# Mutating a minibinder against a helix-turn-helix transcriptional regulator

The target was a helix-turn-helix transcriptional regulator.

Target sequence: MILSELLKSKRETKNLLLREVASMIDVDTALISKIEKGDRKPTREQIEKLAIALDIEHRQLLKLWLSEKIYEDVKGEDVAVDAIKLALKRIKTEVKN

Starting binder sequence: MKDITKEEIKRRLEEAKKKGPSAYKEETKSIMLDLINQLKRKNPKITEKELEPLWAIFDEVDQAPAAEEKEIEKLLDQFLKAFEKVEKANQ

Co-folded model of the target and the binder:
């Protein structure tokens, strides 16, 4: 699942115009267009506002947004999978504590 | 920033058309947004009421299915004609 495609699909399903979403979250219409194309990553604040505007469960949208940031950091690295496994193990240890 | 020429619009649309209907629709919307921003930059006193005819056509393209390429082309022609009228009225 790709963040930009989810956001575009939810907007279209709700029959909302790009201009309407831009107004709801107080940003330029061009920015929403770029976000839906995948040319711009929304900020965390914009994600929180988009979740409300598009009636998307906040936790679902945040997980997707974070997963894409992690992917962008490690894509193309030979050790990407191993690095992610190490990070995951560390997170699981810290969360249980 | 330079004014967008008719030659540049044609070039951008031809490139987008090679990528398919979805790319063509998105490029058409991008061109419309660029032109609206150009009008606002060149005419700081322009009102949202004066821009509303352009926004109305932009919204129609946004709602049109990408498969309706001929409809999107007609809407772009309407937009460009409306753009010239608004531009002329603000000279």

Nothing here was measured in a laboratory: all structures and all effects on binding were computational predictions.

## Trial 1: D59Y

The starting design served as the first baseline. D59Y put a tyrosine into binder helix 3, replacing an aspartate that lay against target L17 and formed a salt bridge with target R19.

The variant was predicted to bind far more weakly and was set aside. It could not be placed reliably on the target, so the tyrosine's contacts were unknown. Losing the negative charge opposite R19 was a likely cause, and the bulky ring may have added to the cost.

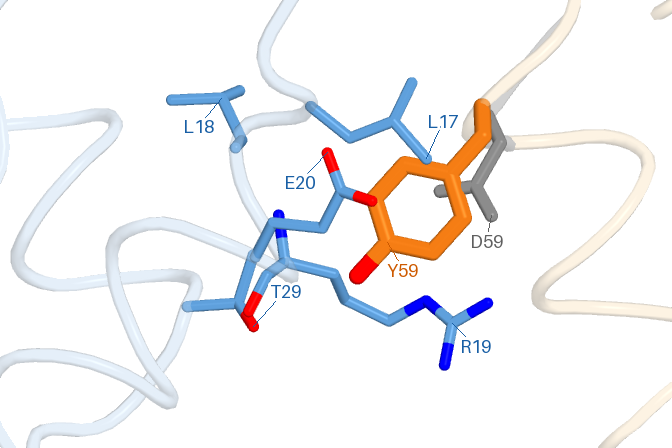
D59Y overlaid on the baseline pose, with the old side chain in gray, the new one in orange, and target L17, L18, R19, E20 and T29 in blue. Only one of the repeated predictions is pictured each time, with dashes for its possible hydrogen bonds; the description keeps to bonds found in a majority of the models.

## Trial 2: A66G

A66G removed the methyl group from an alanine in a binder loop, which had no lasting contact with the target.

Predicted binding stayed about the same, and the alanine was retained. The glycine did not engage the target either. Elsewhere, binder D62 gained a contact with target L17, apparently without any net benefit.

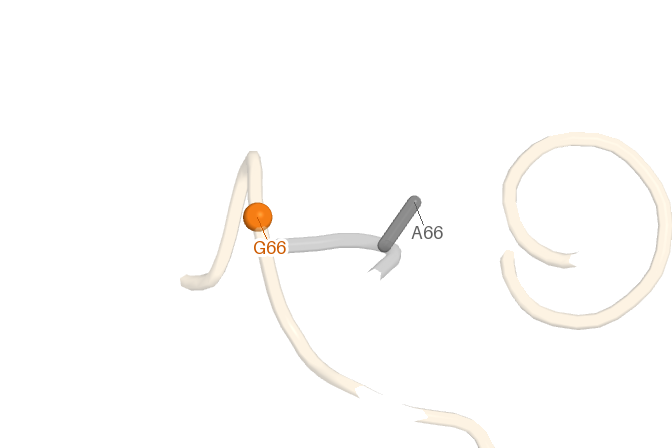
A66G, with the baseline binder overlaid on the variant's pose and no target residue near enough to draw.

## Trial 3: W55R

In binder helix 3, W55 rested against target R19 and T29. W55R exchanged its aromatic ring for a flexible, positively charged side chain.

Much weaker binding was predicted, so the baseline stood. No dependable bound arrangement emerged. Tryptophan offers a broad, flat face to neighbouring side chains, and the loss of that surface probably mattered. The new arginine may also have repelled target R19.

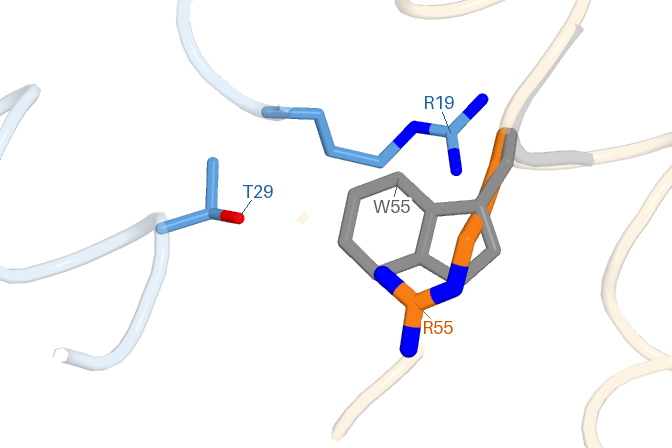
W55R overlaid on the baseline pose, beside target R19 and T29.

## Trial 4: E84D

E84D shortened an acidic side chain in binder helix 4 by one methylene group. The glutamate had made no persistent contact with the target.

This variant was predicted to bind about as tightly as the baseline and was not adopted. The aspartate also stayed clear of the target, as might be expected of a mutation that preserved charge away from the interface.

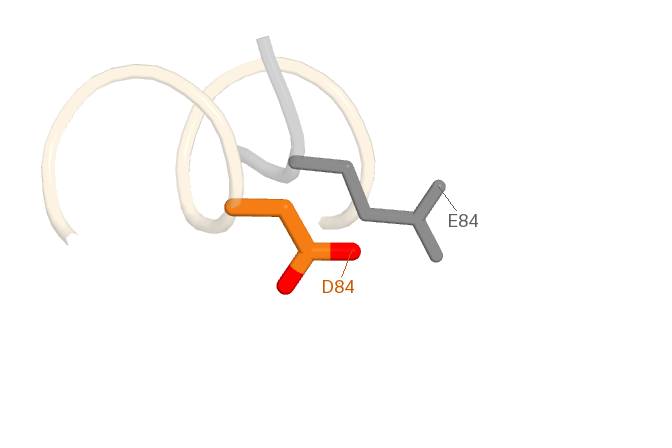
E84D, with no target residue within drawing range.

## Trial 5: D62Q

Binder D62, in helix 3, formed a salt bridge with target R11, hydrogen-bonded to the backbone of target L18 and also nestled against that leucine. D62Q replaced it with a longer, neutral amide.

The prediction was for far weaker binding, and the mutation was dropped. The variant's position on the target was uncertain. Glutamine can still make hydrogen bonds, but it cannot form a salt bridge, and its extra length may have spoiled the approach to the target backbone.

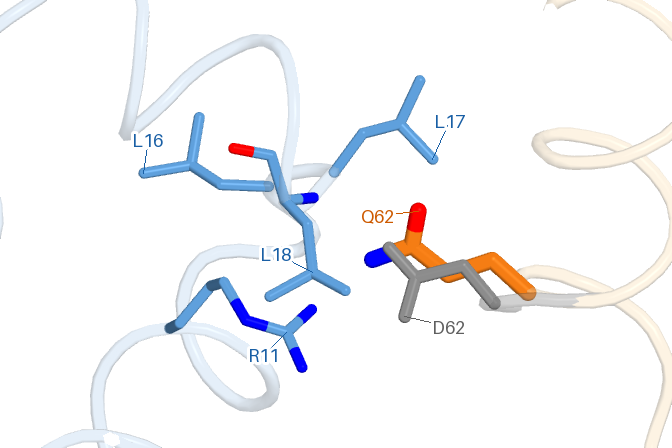
D62Q with target R11, L16, L17 and L18.

## Trial 6: L33N

L33N introduced an asparagine into binder helix 2, where the leucine had sat against target T29 and A30.

With this mutation the binder was predicted to bind much more weakly, so the leucine stayed. The modelled complex was too uncertain to show new contacts. The methyl groups of threonine and alanine make a small nonpolar patch, which probably fitted leucine's shape and chemistry better than those of a polar amide.

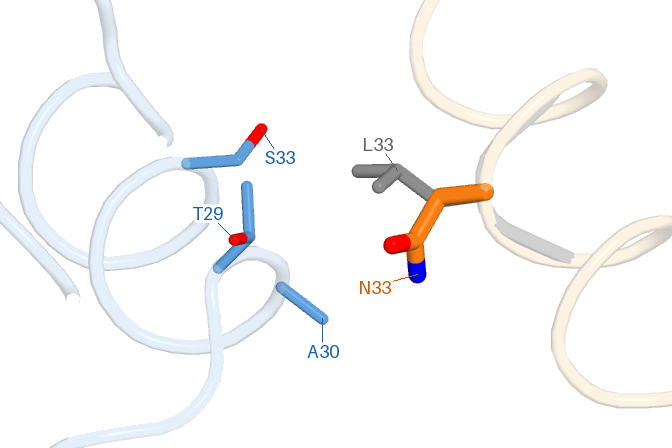
L33N overlaid on the baseline pose, near target T29, A30 and S33.

## Trial 7: E26D

Binder E26, in helix 2, formed a salt bridge with target K8. E26D kept the negative charge on a shorter side chain.

The variant was predicted to bind more tightly and became the baseline. D26 preserved the bridge to K8, while binder S30 gained a hydrogen bond to target K37 and binder F58 came into contact with target R19. The shorter acid may have let the binder settle into a closer fit, with the benefit appearing at other positions.

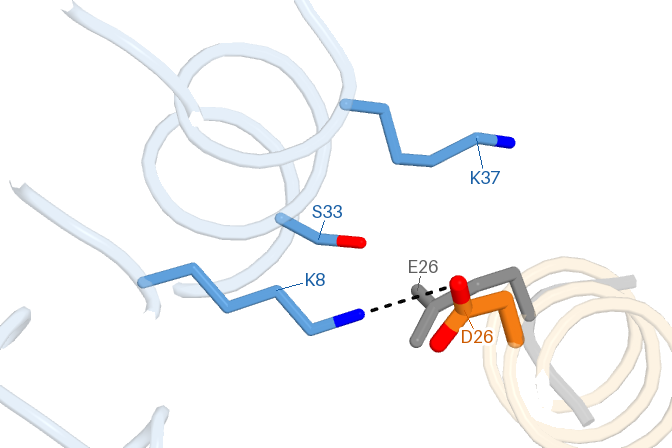
E26D with target K8, S33 and K37.

## Trial 8: D62L

D62L placed a leucine in binder helix 3, at the aspartate that paired with target R11 and hydrogen-bonded to the backbone of target L18.

Predicted binding was far weaker than for the baseline, which was kept. No trustworthy pose was found. Leucine branches much as aspartate does, but it offers neither a charge nor a hydrogen-bond acceptor. Nonpolar contact with target L18 was presumably no substitute for those polar interactions.

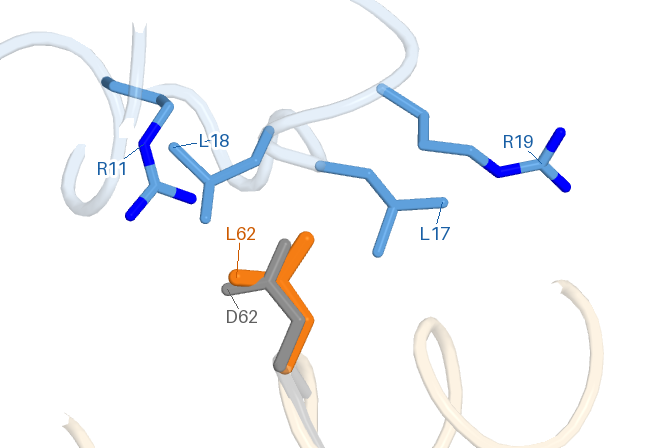
D62L overlaid on the baseline pose, with target R11, L17, L18 and R19.

## Trial 9: D59S

D59S substituted a small, polar serine for the helix 3 aspartate of the binder that touched target L17 and bridged to target R19.

The serine variant was predicted to bind far more weakly and was discarded. Its placement on the target remained unresolved. Since both a small residue and the large tyrosine had fared badly here, the missing charge was a better common explanation than crowding.

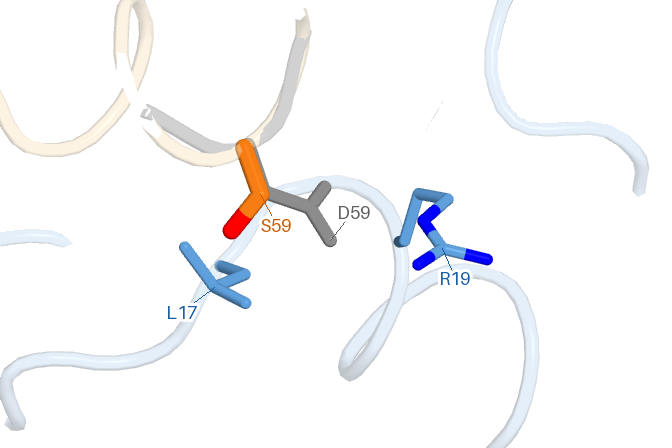
D59S overlaid on the baseline pose, next to target L17 and R19.

## Trial 10: N37A

N37, in binder helix 2, only grazed target A30. N37A trimmed its side chain to a methyl group.

Tighter binding was predicted, and N37A joined E26D in the baseline. The alanine made no consistent contact with the target, so contacts did not explain the gain. Alanine favors helices more than asparagine does and may have steadied helix 2, or it may have helped by removing an unpaired polar group from the edge of the interface.

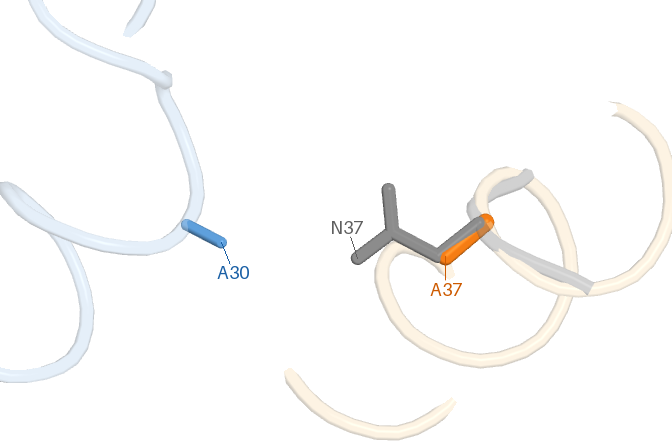
N37A with target A30.

## Trial 11: W55D

W55D put a short acid in binder helix 3 in place of the tryptophan that leaned on target R19 and T29.

This binder was predicted to bind much more weakly, and the tryptophan was kept. There was no reliable complex to inspect. An aspartate could in principle have paired with R19, yet neither a negative nor a positive residue had stood in for tryptophan. The position seemed to depend on the ring's large packing surface.

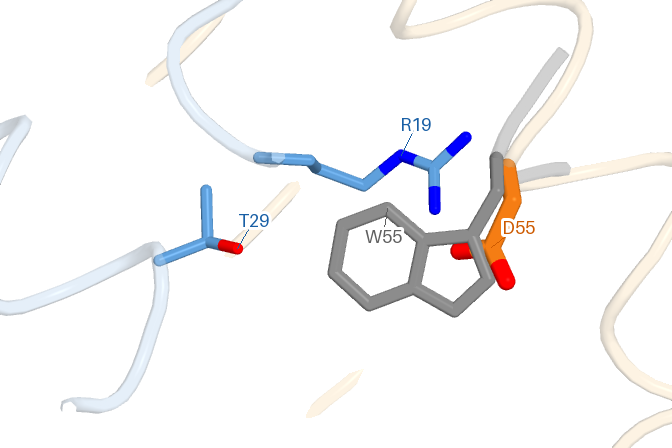
W55D with target R19 and T29.

## Trial 12: K29E

In the baseline, K29 of binder helix 2 lay against target L18 and held its positive charge close to that of target R11. K29E reversed the binder residue's charge.

Predicted binding was essentially unchanged, and the mutation was not carried forward. The glutamate only brushed L18 and formed no salt bridge with R11. Any relief from repulsion may have been offset by reduced packing, or by the cost of keeping a charged group beside a nonpolar residue.

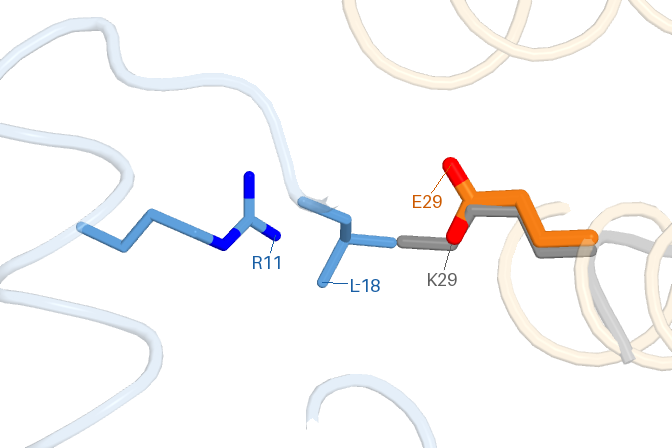
K29E with target R11 and L18.

## Trial 13: D62S

D62S gave binder helix 3 a hydroxyl where a carboxylate had engaged target R11 and the backbone of target L18.

The variant was predicted to bind far more weakly, leaving the baseline as it was. It had no well-defined binding position. Serine, glutamine and leucine differ in size and polarity, but all lack a negative charge, which suggested that this site relied on the carboxylate itself.

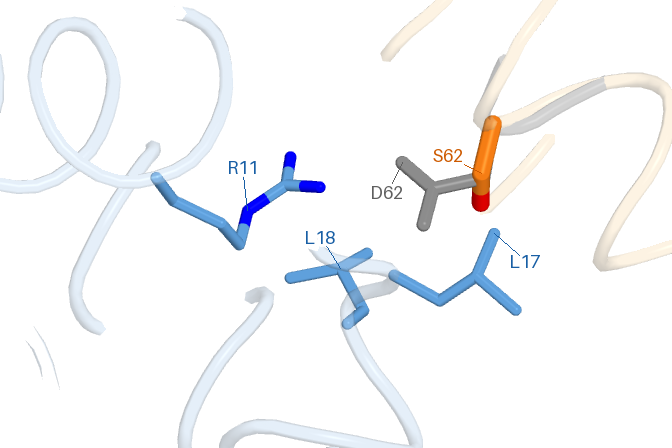
D62S overlaid on the baseline pose, with target R11, L17 and L18.

## Trial 14: K29L

K29L placed a nonpolar side chain in binder helix 2, replacing the lysine that contacted target L18 and sat near the like charge of target R11.

The leucine variant was predicted to bind more tightly, so K29L was added to the baseline. L29 made only a glancing contact with L18, and binder E52 lost its salt bridge to target R19, so the contacts alone did not account for the result. Glutamate had also removed the repulsion, without a gain. An uncharged, helix-favoring residue may simply have been easier to accommodate beside L18 than either charge.

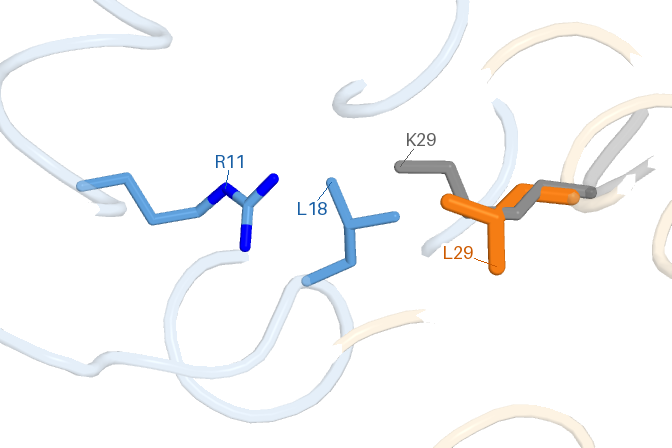
K29L with target R11 and L18.

## Trial 15: L33Y

L33 of binder helix 2 now rested against target T29 alone. L33Y exchanged it for a larger aromatic residue.

Binding was predicted to be far weaker, and the leucine was retained. The tyrosine nevertheless reached both T29 and A30 of the target, showing that wider contact need not mean a better fit. The contacts left the cause open, although the rigid ring and its hydroxyl may have been too large or too polar for this patch.

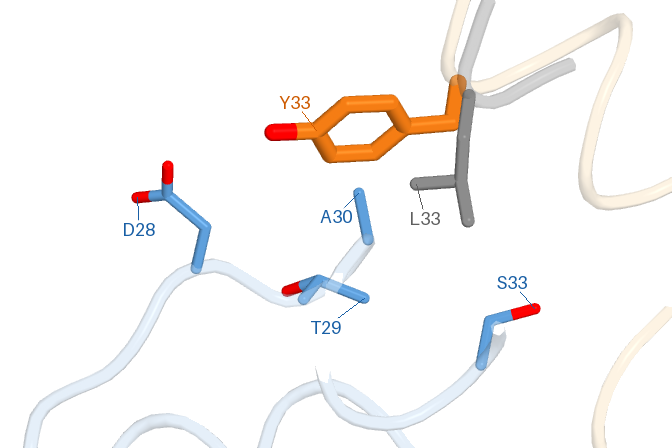
L33Y with target D28, T29, A30 and S33.

## Trial 16: Q63R

Binder Q63, in helix 3, lay alongside target L17. Q63R lengthened the side chain and added a positive charge.

The prediction showed little difference in binding, so the baseline kept its glutamine. The arginine maintained the contact with L17. Both residues have a nonpolar stem, which plausibly supplied that contact regardless of the group at the tip.

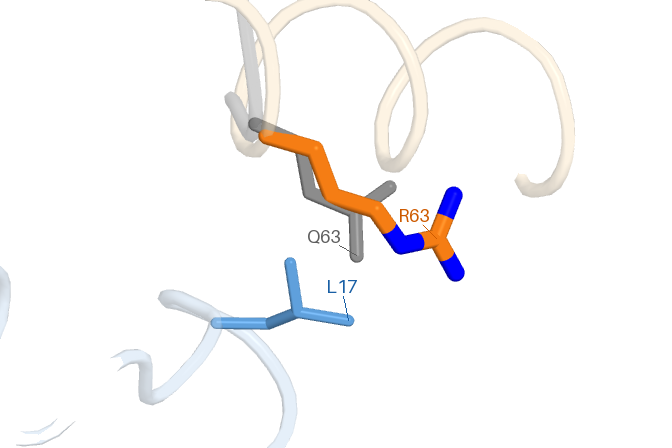
Q63R with target L17.

## Trial 17: D59I

D59I introduced a branched, nonpolar residue into binder helix 3, at the aspartate that met target L17 and paired with target R19.

The variant was predicted to bind much more weakly and was not kept. No convincing bound structure was obtained. Isoleucine might have suited L17, but like tyrosine and serine it could not balance the charge of R19, again pointing to the salt bridge as the main contribution of this position.

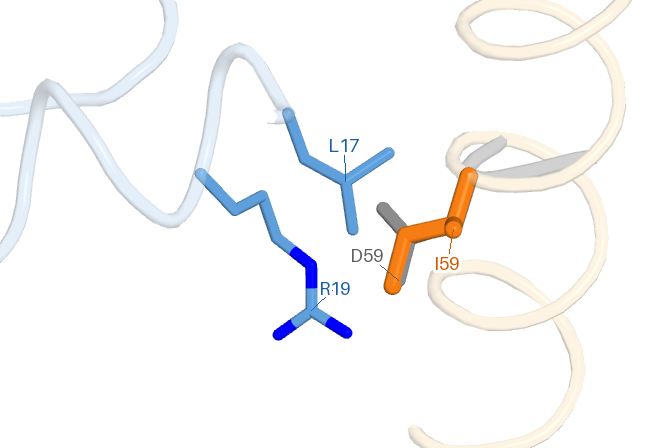
D59I overlaid on the baseline pose, with target L17 and R19.

## The final design and the target's preferences

The best design carried E26D, K29L and N37A, all in helix 2, and was predicted to bind far more tightly than the starting design.

Final binder sequence: MKDITKEEIKRRLEEAKKKGPSAYKDETLSIMLDLIAQLKRKNPKITEKELEPLWAIFDEVDQAPAAEEKEIEKLLDQFLKAFEKVEKANQ

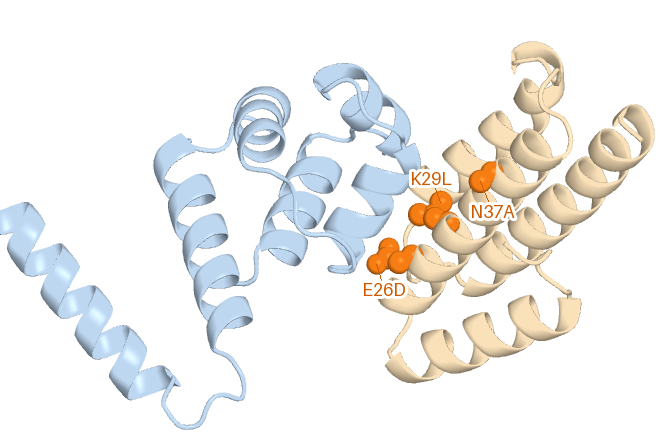
The whole final complex, with the target in pale blue, the binder in pale orange and the side chains that differ from the start as orange spheres.

The final interface was modelled with confidence. On binder helix 3, the predictions favored aspartates facing the target's arginines: D59 paired with R19, and D62 paired with R11 while hydrogen-bonding to the L18 backbone. Aromatic residues supplied the packing, with binder W55 against target R19 and binder F58, which was never mutated, against target L18, R19 and T29. Binder position 63 met target L17 and tolerated either glutamine or arginine.

On binder helix 2, the predictions favored a short acid at 26 opposite target K8, leucine at 33 against target T29, and leucine at 29 and alanine at 37 along the margins. Binder S22 hydrogen-bonded to target K8, while target K37 formed a salt bridge with binder E27 and a hydrogen bond with binder S30, although those binder positions were not varied.

Overall, the predictions favored a binder that met this target's basic residues with well-placed acids and supported them with closely fitting nonpolar side chains. They argued against neutralizing binder D59 or D62, trading the ring of W55 for a charged residue, or making L33 polar or much bulkier.